User: The target is a Francisella helix-turn-helix domain-containing protein: MKSKTQMILEHLQRGDTLSTWEAIQLYKSTRLPAVVKVLSNRGYQIENISPSKNRFGVYRLIKSKNNQTQH
The starting binder is a nanobody: EVQLVESGGGTVQPGGSLRLSCEVSGTDIRINTAGWDRQAPGKQRELVATISRRGTTAYADSVKGRFAISRDKDKNTVYLEMNNLKPEDTAVYYCDVLIRDLRSGEYDHSWGQGTQVTVSS

The predicted pose of the binder on its target:
Amino acid sequence: MKSKTQMILEHLQRGDTLSTWEAIQLYKSTRLPAVVKVLSNRGYQIENISPSKNRFGVYRLIKSKNNQTQH
Amino acid sequence: EVQLVESGGGTVQPGGSLRLSCEVSGTDIRINTAGWDRQAPGKQRELVATISRRGTTAYADSVKGRFAISRDKDKNTVYLEMNNLKPEDTAVYYCDVLIRDLRSGEYDHSWGQGTQVTVSS
């Protein structure tokens, strides 16, 4: 059984961005920023790439040189 | 510079269908998430459909089952098939894309000028 947090993590791990609007439609998660905070506390590097505060927050998982083996 | 051109709008009777197209052009860019917004007169602009770079689709409840978003895998073109159209779907429809600049790696949103969809008897 997968939680909304796990489904969101898997979405991000596939290399897709995720907006707050999409999280509601796809995963019925109305609190994407809170989920991102939980994942960040677990050590995942997730950034909000939205260019403007007037837009839905848009998040992505950051992949660095040190994480090449993760994909 | 990035340019978006929407087309395919028009006037149809209730129950009719239209297919919108959005052509995105620019140098050193990649379309990430693409979507369609709409704005009816006197109303706030709202998202109706999105498609991710990997093809995952999401829809607003008001259009689910009637609209289908798609994209060409290797082209910078996004489509919206609209079926069983209702008067409430009357609006200007905007292509709404999240673009990654391949030189800087930065993301930005771009919108077109819009295409009018009118559903009336």
């Amino acid at each position: 059984m997968k939680s909304k947090t796990q489904m969101i993590l898997e979405h991000l791990q596939r290399g897709d961005t995720l907006s707050t609007w999409e999280a509601i439609q796809l995963y019925k998660s109305t609190r994407l920023p809170a989920v991102v905070k939980v994942l960040s506390n677990r050590g995942y590097q997730i950034e909000n790439i939205s260019p403007s505060k007037n837009r839905f927050g848009v998040y992505r998982l950051i992949k660095s040189k040190n994480n090449q083996t993760q994909h | 510079e990035v340019q978006l051109v929407e087309s395919g709008g028009g006037t149809v009777q209730p129950g009719g269908s239209l297919r919108l197209s959005c052509e995105v052009s620019g140098t050193d860019i990649r379309i990430n998430t693409a979507g369609w917004d709409r704005q009816a007169p006197g109303k706030q602009r709202e998202l109706v459909a999105t498609i991710s770079r990997r093809g995952t689709t999401a829809y607003a409840d008001s259009v689910k089952g009637r609209f289908a978003i798609s994209r060409d895998k290797d082209k910078n073109t996004v489509y919206l098939e609209m079926n069983n159209l209702k008067p409430e779907d009357t609006a200007v429809y905007y292509c709404d894309v999240l673009i990654r600049d391949l030189r800087s790696g930065e993301y930005d949103h771009s919108w077109g000028q819009g295409t009018q969809v009118t559903v009336s008897s």
Where do they meet?

Expert: With each chain numbered sequentially, CDR1 and CDR2 cover target Asp16, Thr17 and the helix bearing Trp21, Glu22 and Leu26. CDR3 lies against target Ile49, Pro51, Arg55 and Arg60. All structures here, and the binding outcomes drawn from them, are computed rather than measured.

User: What does p.Arg54Asn + p.Tyr107Gln + p.His109Ile do?

Expert: Binder Arg54 hydrogen-bonds to target Arg14 and Asp16, Tyr107 rests on target Ile49 and Arg60, and His109 on target Pro51. Computed binding goes down sharply. No reliable binding pose emerges, and no single replacement can be blamed.

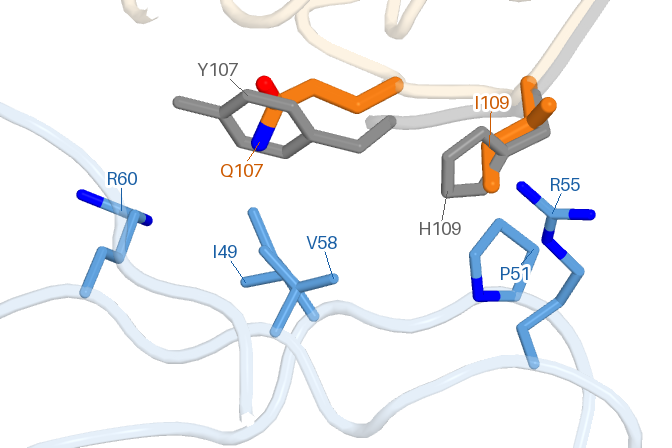
p.Tyr107Gln + p.His109Ile overlaid on the earlier pose, with old side chains gray, new ones orange, and target residues, including Ile49, Pro51 and Arg60, blue. Only one of the repeated predictions is pictured each time, with dashes for its possible hydrogen bonds; the discussion ignores those that don't recur across predictions.

User: And p.Thr50Pro?

Expert: Binder Thr50, in CDR2, touches target Trp21 and hydrogen-bonds to target Glu22. The predicted loss is large, and the nanobody's placement becomes uncertain. Proline removes the hydroxyl and may distort the strand.

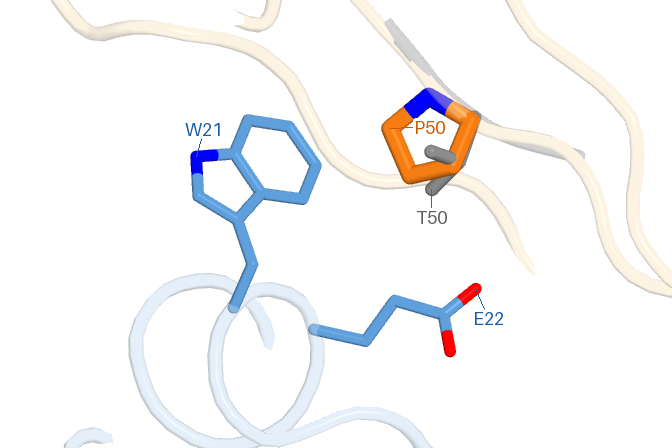
p.Thr50Pro overlaid on the earlier pose, by target Trp21 and Glu22.

User: What about p.Tyr107Glu?

Expert: Exchanging the ring that covers target Ile49 and Arg60 is computed to be strongly unfavorable. No dependable pose remains. Despite the nearby arginine, a carboxylate apparently cannot replace aromatic packing.

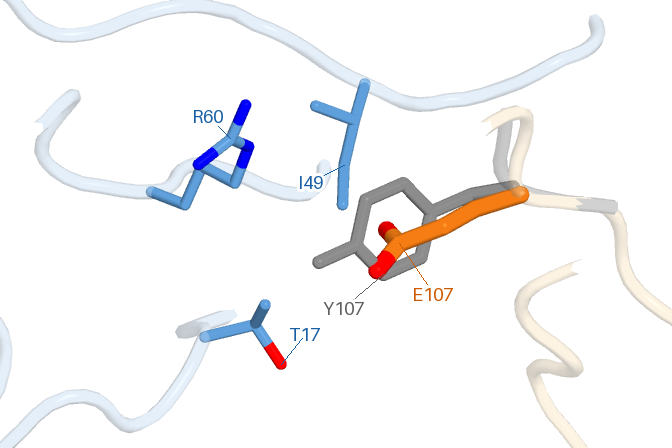
p.Tyr107Glu overlaid on the earlier pose, by target Ile49 and Arg60.

User: And p.Tyr107Trp?

Expert: Replacing that same tyrosine brings a predicted gain, making this the baseline. Tryptophan keeps target Ile49 and Arg60 as partners, probably covering them more fully, although binder Trp111 leaves target Arg55.

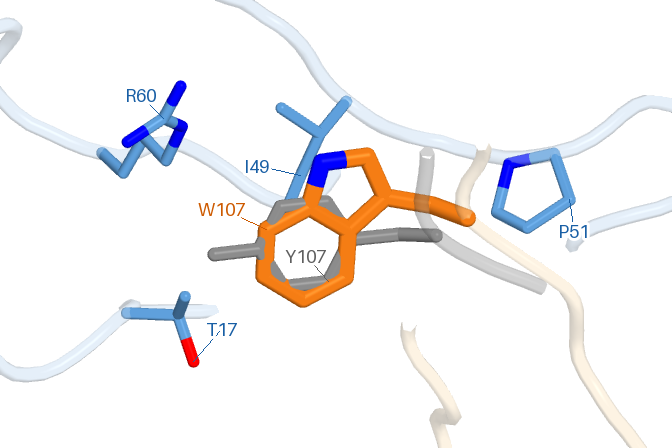
p.Tyr107Trp with target Thr17, Ile49, Pro51 and Arg60.

User: How does p.Tyr59Phe + p.Glu106Arg fare?

Expert: Binder Tyr59 only grazes target Trp21 and Gln25, and Glu106 has no lasting partner. Computed binding is essentially unchanged, so the baseline stays. Both new residues remain peripheral, which may explain it, though binder Asp37 loses a salt bridge to target Arg55.

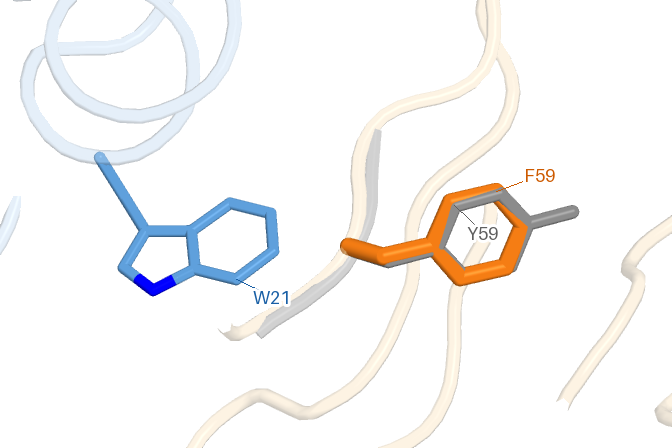
p.Tyr59Phe beside target Trp21.

User: What about p.Thr33Gly + p.Ala58Leu + p.Asp108Phe?

Expert: Binder Thr33 hydrogen-bonds to target Thr17, Ala58 sits against the target's Trp21 helix, and Asp108 skims target Pro51. The round gives a large predicted loss, with no trustworthy pose. Leucine may crowd the helix and glycine cannot keep the side-chain bond, but neither effect is isolated.

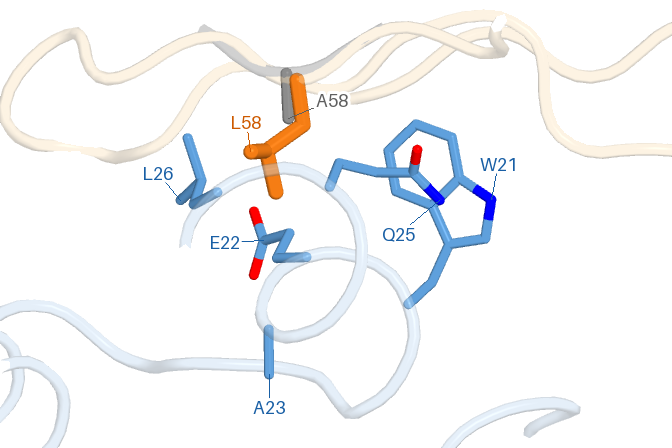
p.Ala58Leu overlaid on the earlier pose, by target Trp21, Gln25 and Leu26.

User: And p.Arg53His + p.Trp107Leu + p.Asp108Ile?

Expert: Binder Trp107 covers target Ile49 and Arg60, while Arg53 and Asp108 just brush target Asp16 and Pro51. Computed binding goes down steeply. His53 and Ile108 stay marginal, and Leu107 keeps only target Ile49, so the missing ring is the likeliest cause.

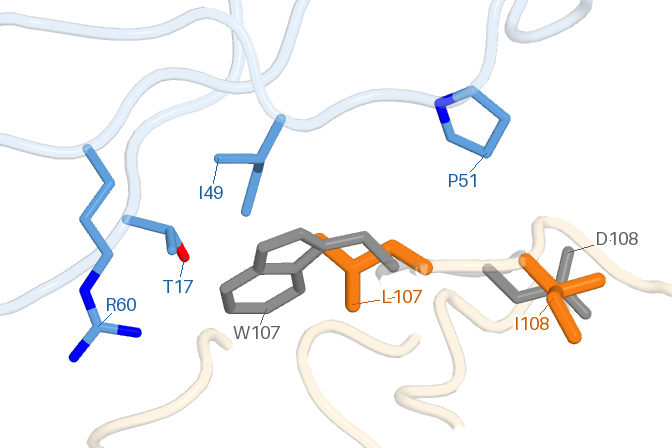
p.Trp107Leu + p.Asp108Ile with target Ile49, Pro51 and Arg60.

User: What does p.Arg54Thr do?

Expert: Binder Arg54 bonds through its backbone to target Asp16 and lies against the similarly charged target Arg14. Computed binding holds level, and the replacement is not kept. Threonine adds a hydrogen bond to target Asp16 but leaves Arg14, perhaps an even trade.

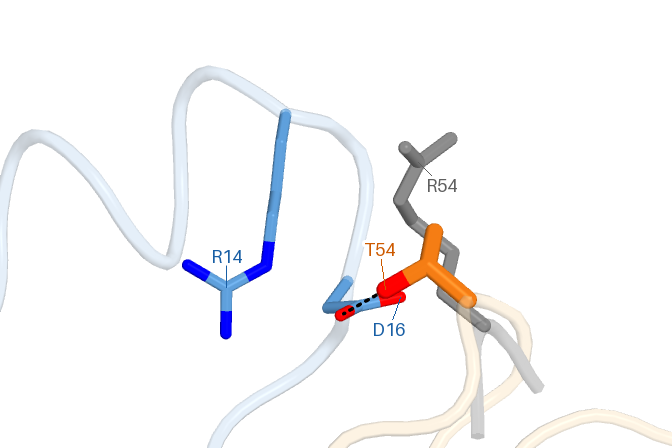
p.Arg54Thr with target Arg14 and Asp16.

User: How about p.Asn32Lys + p.Thr50Asn + p.Thr57Arg?

Expert: Binder Asn32 and Thr50 hydrogen-bond to target Thr17 and Glu22 respectively, while Thr57 hardly reaches target Leu26. The set is computed to be highly unfavorable, and the complex has no convincing arrangement. Disturbing two polar anchors at once is a plausible cause.

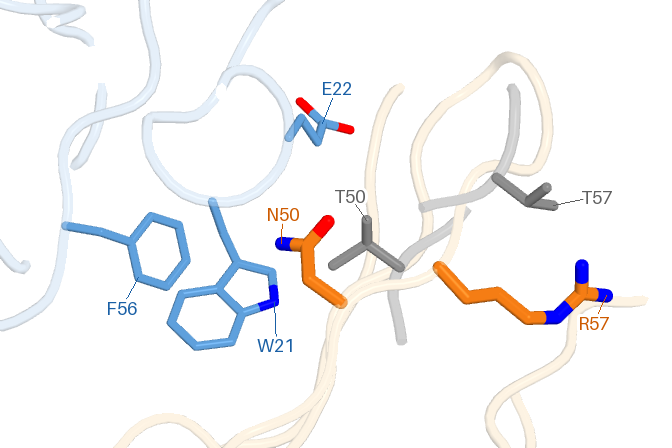
p.Thr50Asn + p.Thr57Arg overlaid on the earlier pose, by target Trp21, Glu22 and Phe56.

User: And p.Asp108Thr + p.His109Tyr?

Expert: In CDR3, His109 rests on target Pro51, which Asp108 only skims. Computed binding goes up, and both replacements join the baseline. Thr108 remains marginal, whereas Tyr109 spans target Pro51 and Arg55, suggesting that the larger ring fits this loop better. Binder Asp37 loses its salt bridge to that arginine.

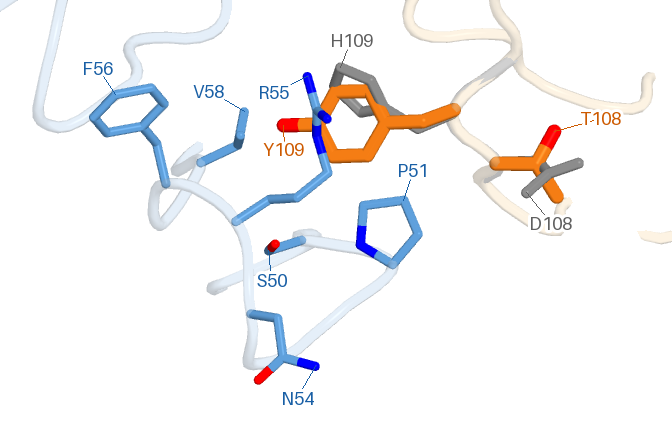
p.Asp108Thr + p.His109Tyr with target Pro51, Arg55 and Val58.

User: What about p.Ser52Lys + p.Asp96Glu + p.Tyr109Phe?

Expert: Binder Ser52 hydrogen-bonds to target Asp16, Asp96 pairs with target Arg55, and Tyr109 covers target Pro51 and Arg55. The result is a predicted loss. Lys52 gains bonds to target Thr17 and Glu22, and the other two keep their partners. However, binder Thr33 loses its bond to target Thr17, so lysine may displace a useful interaction.

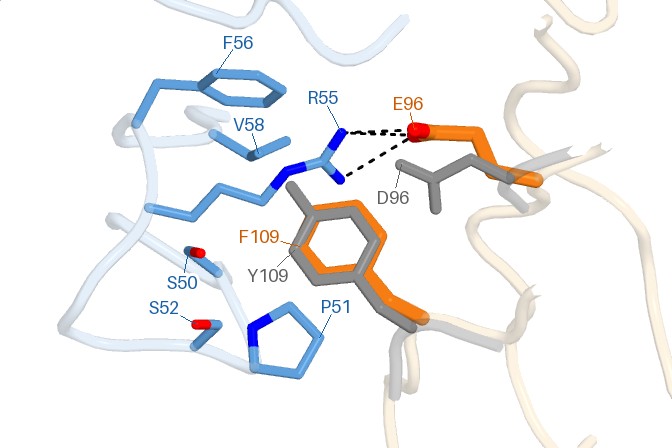
p.Asp96Glu + p.Tyr109Phe with target Pro51, Ser52 and Arg55.

User: And p.Thr33Asn + p.Asp96Glu + p.Thr108Met?

Expert: The old residues respectively bond to target Thr17, pair with target Arg55 and graze target Pro51. Computed binding goes down. Each successor does the same job, while binder Asn32 loses its bond to target Thr17 and other contacts appear. The contacts offer no clear explanation.

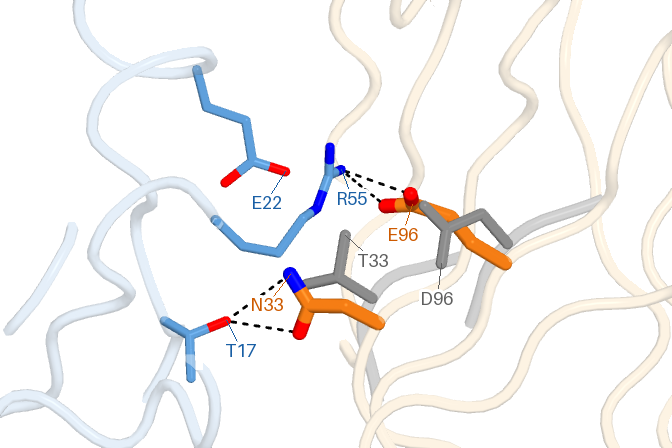
p.Thr33Asn + p.Asp96Glu with target Thr17, Glu22 and Arg55.

User: How does p.Asn32Glu + p.Tyr109Phe fare?

Expert: Binder Asn32 bonds to target Thr17, and Tyr109 lies across target Pro51 and Arg55. The pair is computed to be unfavorable. Glu32 loses the hydrogen bond and Phe109 retains only the proline, and either could matter.

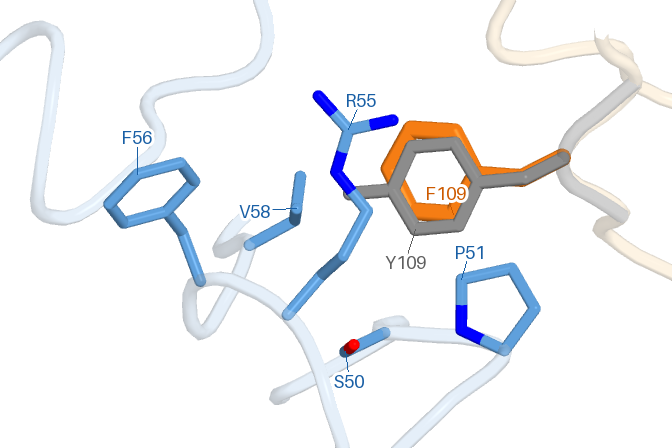
p.Tyr109Phe with target Pro51 and Arg55.

User: What about p.Asp96Tyr + p.Arg100Ile?

Expert: Binder Asp96 forms a salt bridge with target Arg55, and Arg100 sits near the positive target Arg60. The prediction is neutral, leaving the baseline in place. Ile100 has no steady partner, Tyr96 leans on target Arg55, and binder Asp37 takes over the salt bridge, so Asp96 seems dispensable.

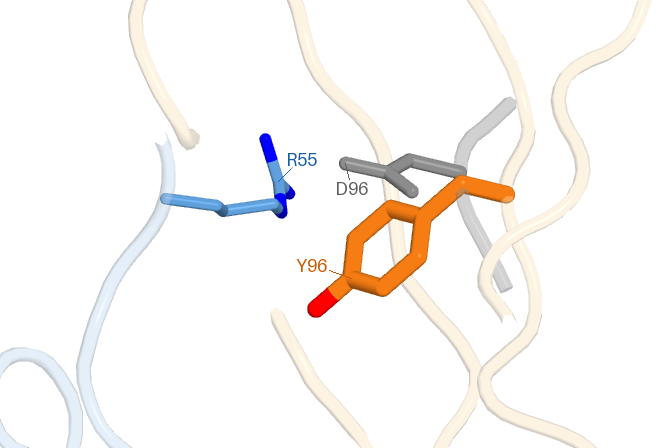
p.Asp96Tyr beside target Arg55.

User: And p.Ser52Thr + p.Arg54Thr + p.Asp96Asn?

Expert: Binder Ser52 and Arg54 bond to target Asp16, Arg54 also to the backbone of target Arg14, and Asp96 to target Arg55. This round is computed to be favorable and becomes the baseline. Both threonines hydrogen-bond to target Asp16 and press against it, while binder Thr56 gains a bond to target Arg14. Asn96 largely releases target Arg55, which pairs with binder Asp37 instead. Since p.Arg54Thr alone is neutral on an earlier baseline, the gain probably involves the other replacements or their combination.

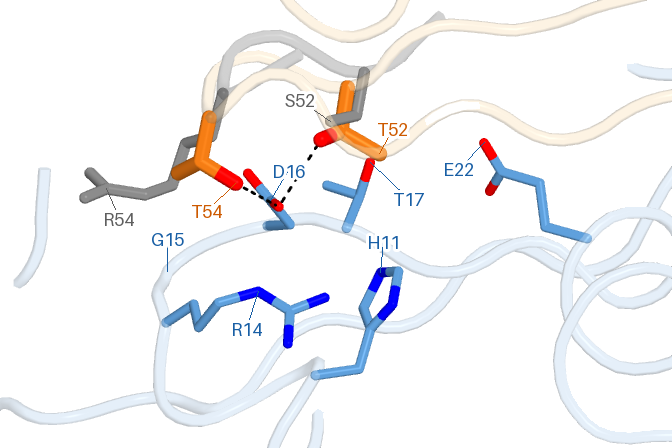
p.Ser52Thr + p.Arg54Thr with target Arg14, Asp16 and Thr17.

User: What does p.Arg30Gln + p.Arg53Lys + p.Glu106Gly do?

Expert: Binder Arg30 and Glu106 lack stable contacts, and Arg53 brushes target Gly15 and Asp16. Computed binding scarcely moves, so none is kept. The new residues are equally peripheral, the likely reason, although binder Asn32 loses its bond to target Thr17.

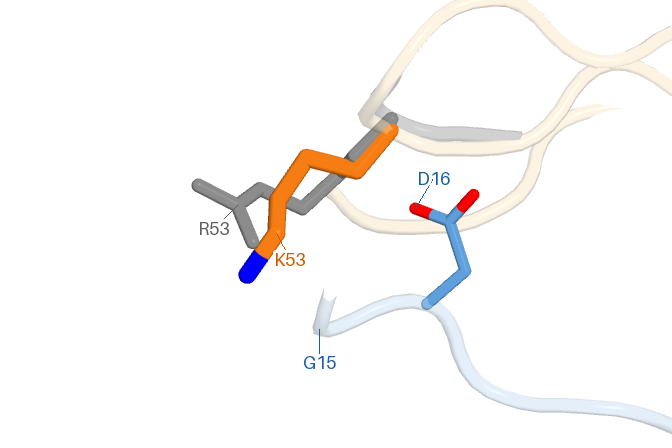
p.Arg53Lys with target Gly15 and Asp16.

User: How about p.Thr54Arg + p.Trp107Tyr?

Expert: Binder Thr54 bonds to target Asp16. Trp107 now touches target Thr17, Ile49, Pro51 and Arg60, with a backbone bond to target Ser52. Reverting both brings a predicted loss. Arg54 trades its bonds to the aspartate for one to the backbone of target Arg14, and Tyr107 keeps only target Ile49 and Pro51. The smaller ring probably contributes, given the earlier single replacement.

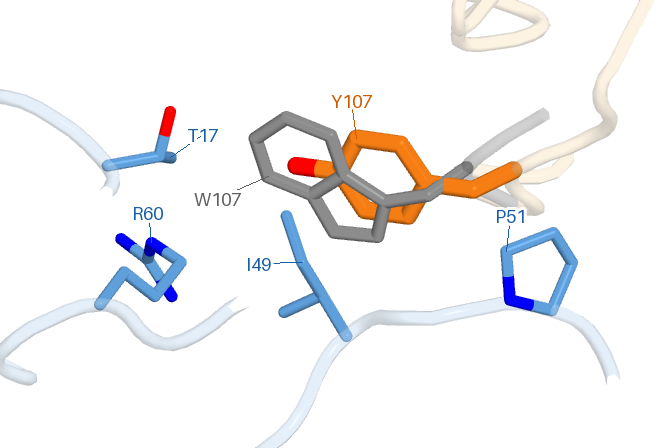
p.Trp107Tyr with target Thr17, Ile49, Pro51 and Arg60.

User: And p.Tyr109Asp?

Expert: In this baseline, Tyr109 lies against target Pro51, Asn54 and Val58, its backbone bonded to that of target Ser52. Computed binding goes down. Aspartate keeps only the proline contact and is presumably too short and polar for this patch.

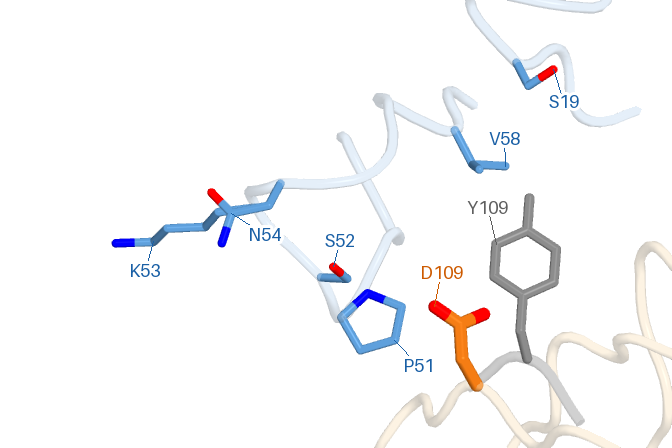
p.Tyr109Asp with target Pro51, Ser52, Asn54 and Val58.

User: What about p.Arg30Gln + p.Leu98Phe?

Expert: Binder Arg30 has no regular partner, while Leu98 in CDR3 touches target Thr17 and Pro51. The pair is computed to be unfavorable. Phe98 additionally reaches target Ile49 and Val58, but binder Asn32 and Asp37 lose their links to target Thr17 and Arg55. Because p.Arg30Gln also appears in a neutral round, the bulkier ring is the likelier cause.

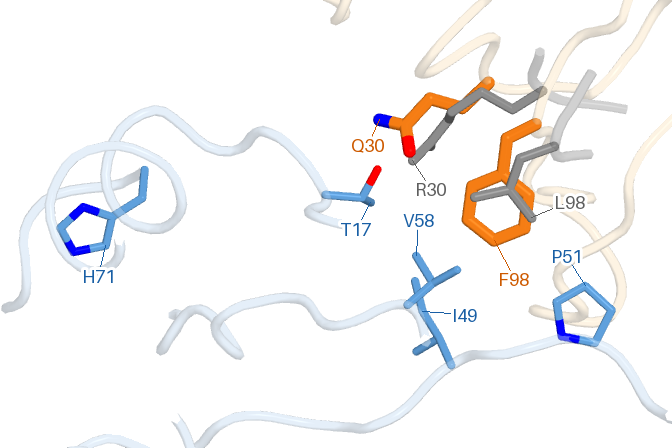
p.Arg30Gln + p.Leu98Phe with target Thr17, Ile49, Pro51 and Val58.

User: Which design is best overall?

Expert: The one carrying p.Ser52Thr + p.Arg54Thr + p.Asp96Asn + p.Tyr107Trp + p.Asp108Thr + p.His109Tyr, with a large predicted gain over the start and a confidently modelled interface: EVQLVESGGGTVQPGGSLRLSCEVSGTDIRINTAGWDRQAPGKQRELVATITRTGTTAYADSVKGRFAISRDKDKNTVYLEMNNLKPEDTAVYYCNVLIRDLRSGEWTYSWGQGTQVTVSS

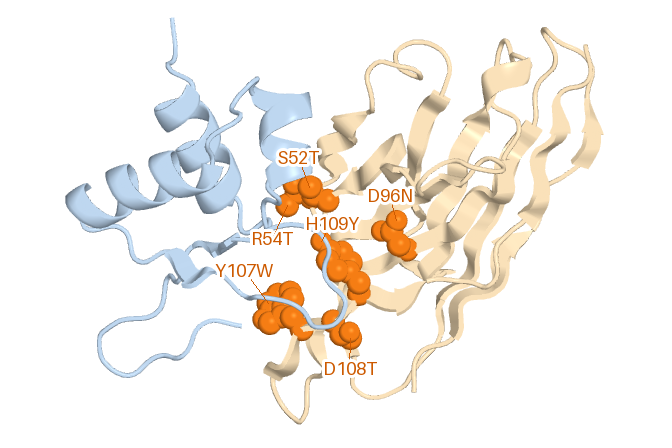
The final complex, with the target pale blue, the binder pale orange and the changed side chains as orange spheres.

User: What does this target want from a binder?

Expert: The predictions favor large aromatics in CDR3 over target Ile49, Pro51, Val58 and Arg60: tryptophan at 107, the best isolated gain, and tyrosine at 109, with Thr108 between them bonding to target Ser52.

They also favor compact hydrogen-bonding side chains: binder Asn32 and Thr33 at target Thr17, Thr50 at target Glu22, and Thr52 and Thr54 at target Asp16. Binder Leu47 and Ala58 supply nonpolar packing on target Trp21, and Asp37 balances target Arg55.

They disfavor acids at binder positions 107 and 109 and proline at 50. Extra bulk at 58 or 98 and lysine at 52 also look worth avoiding, though that evidence comes only from combined replacements.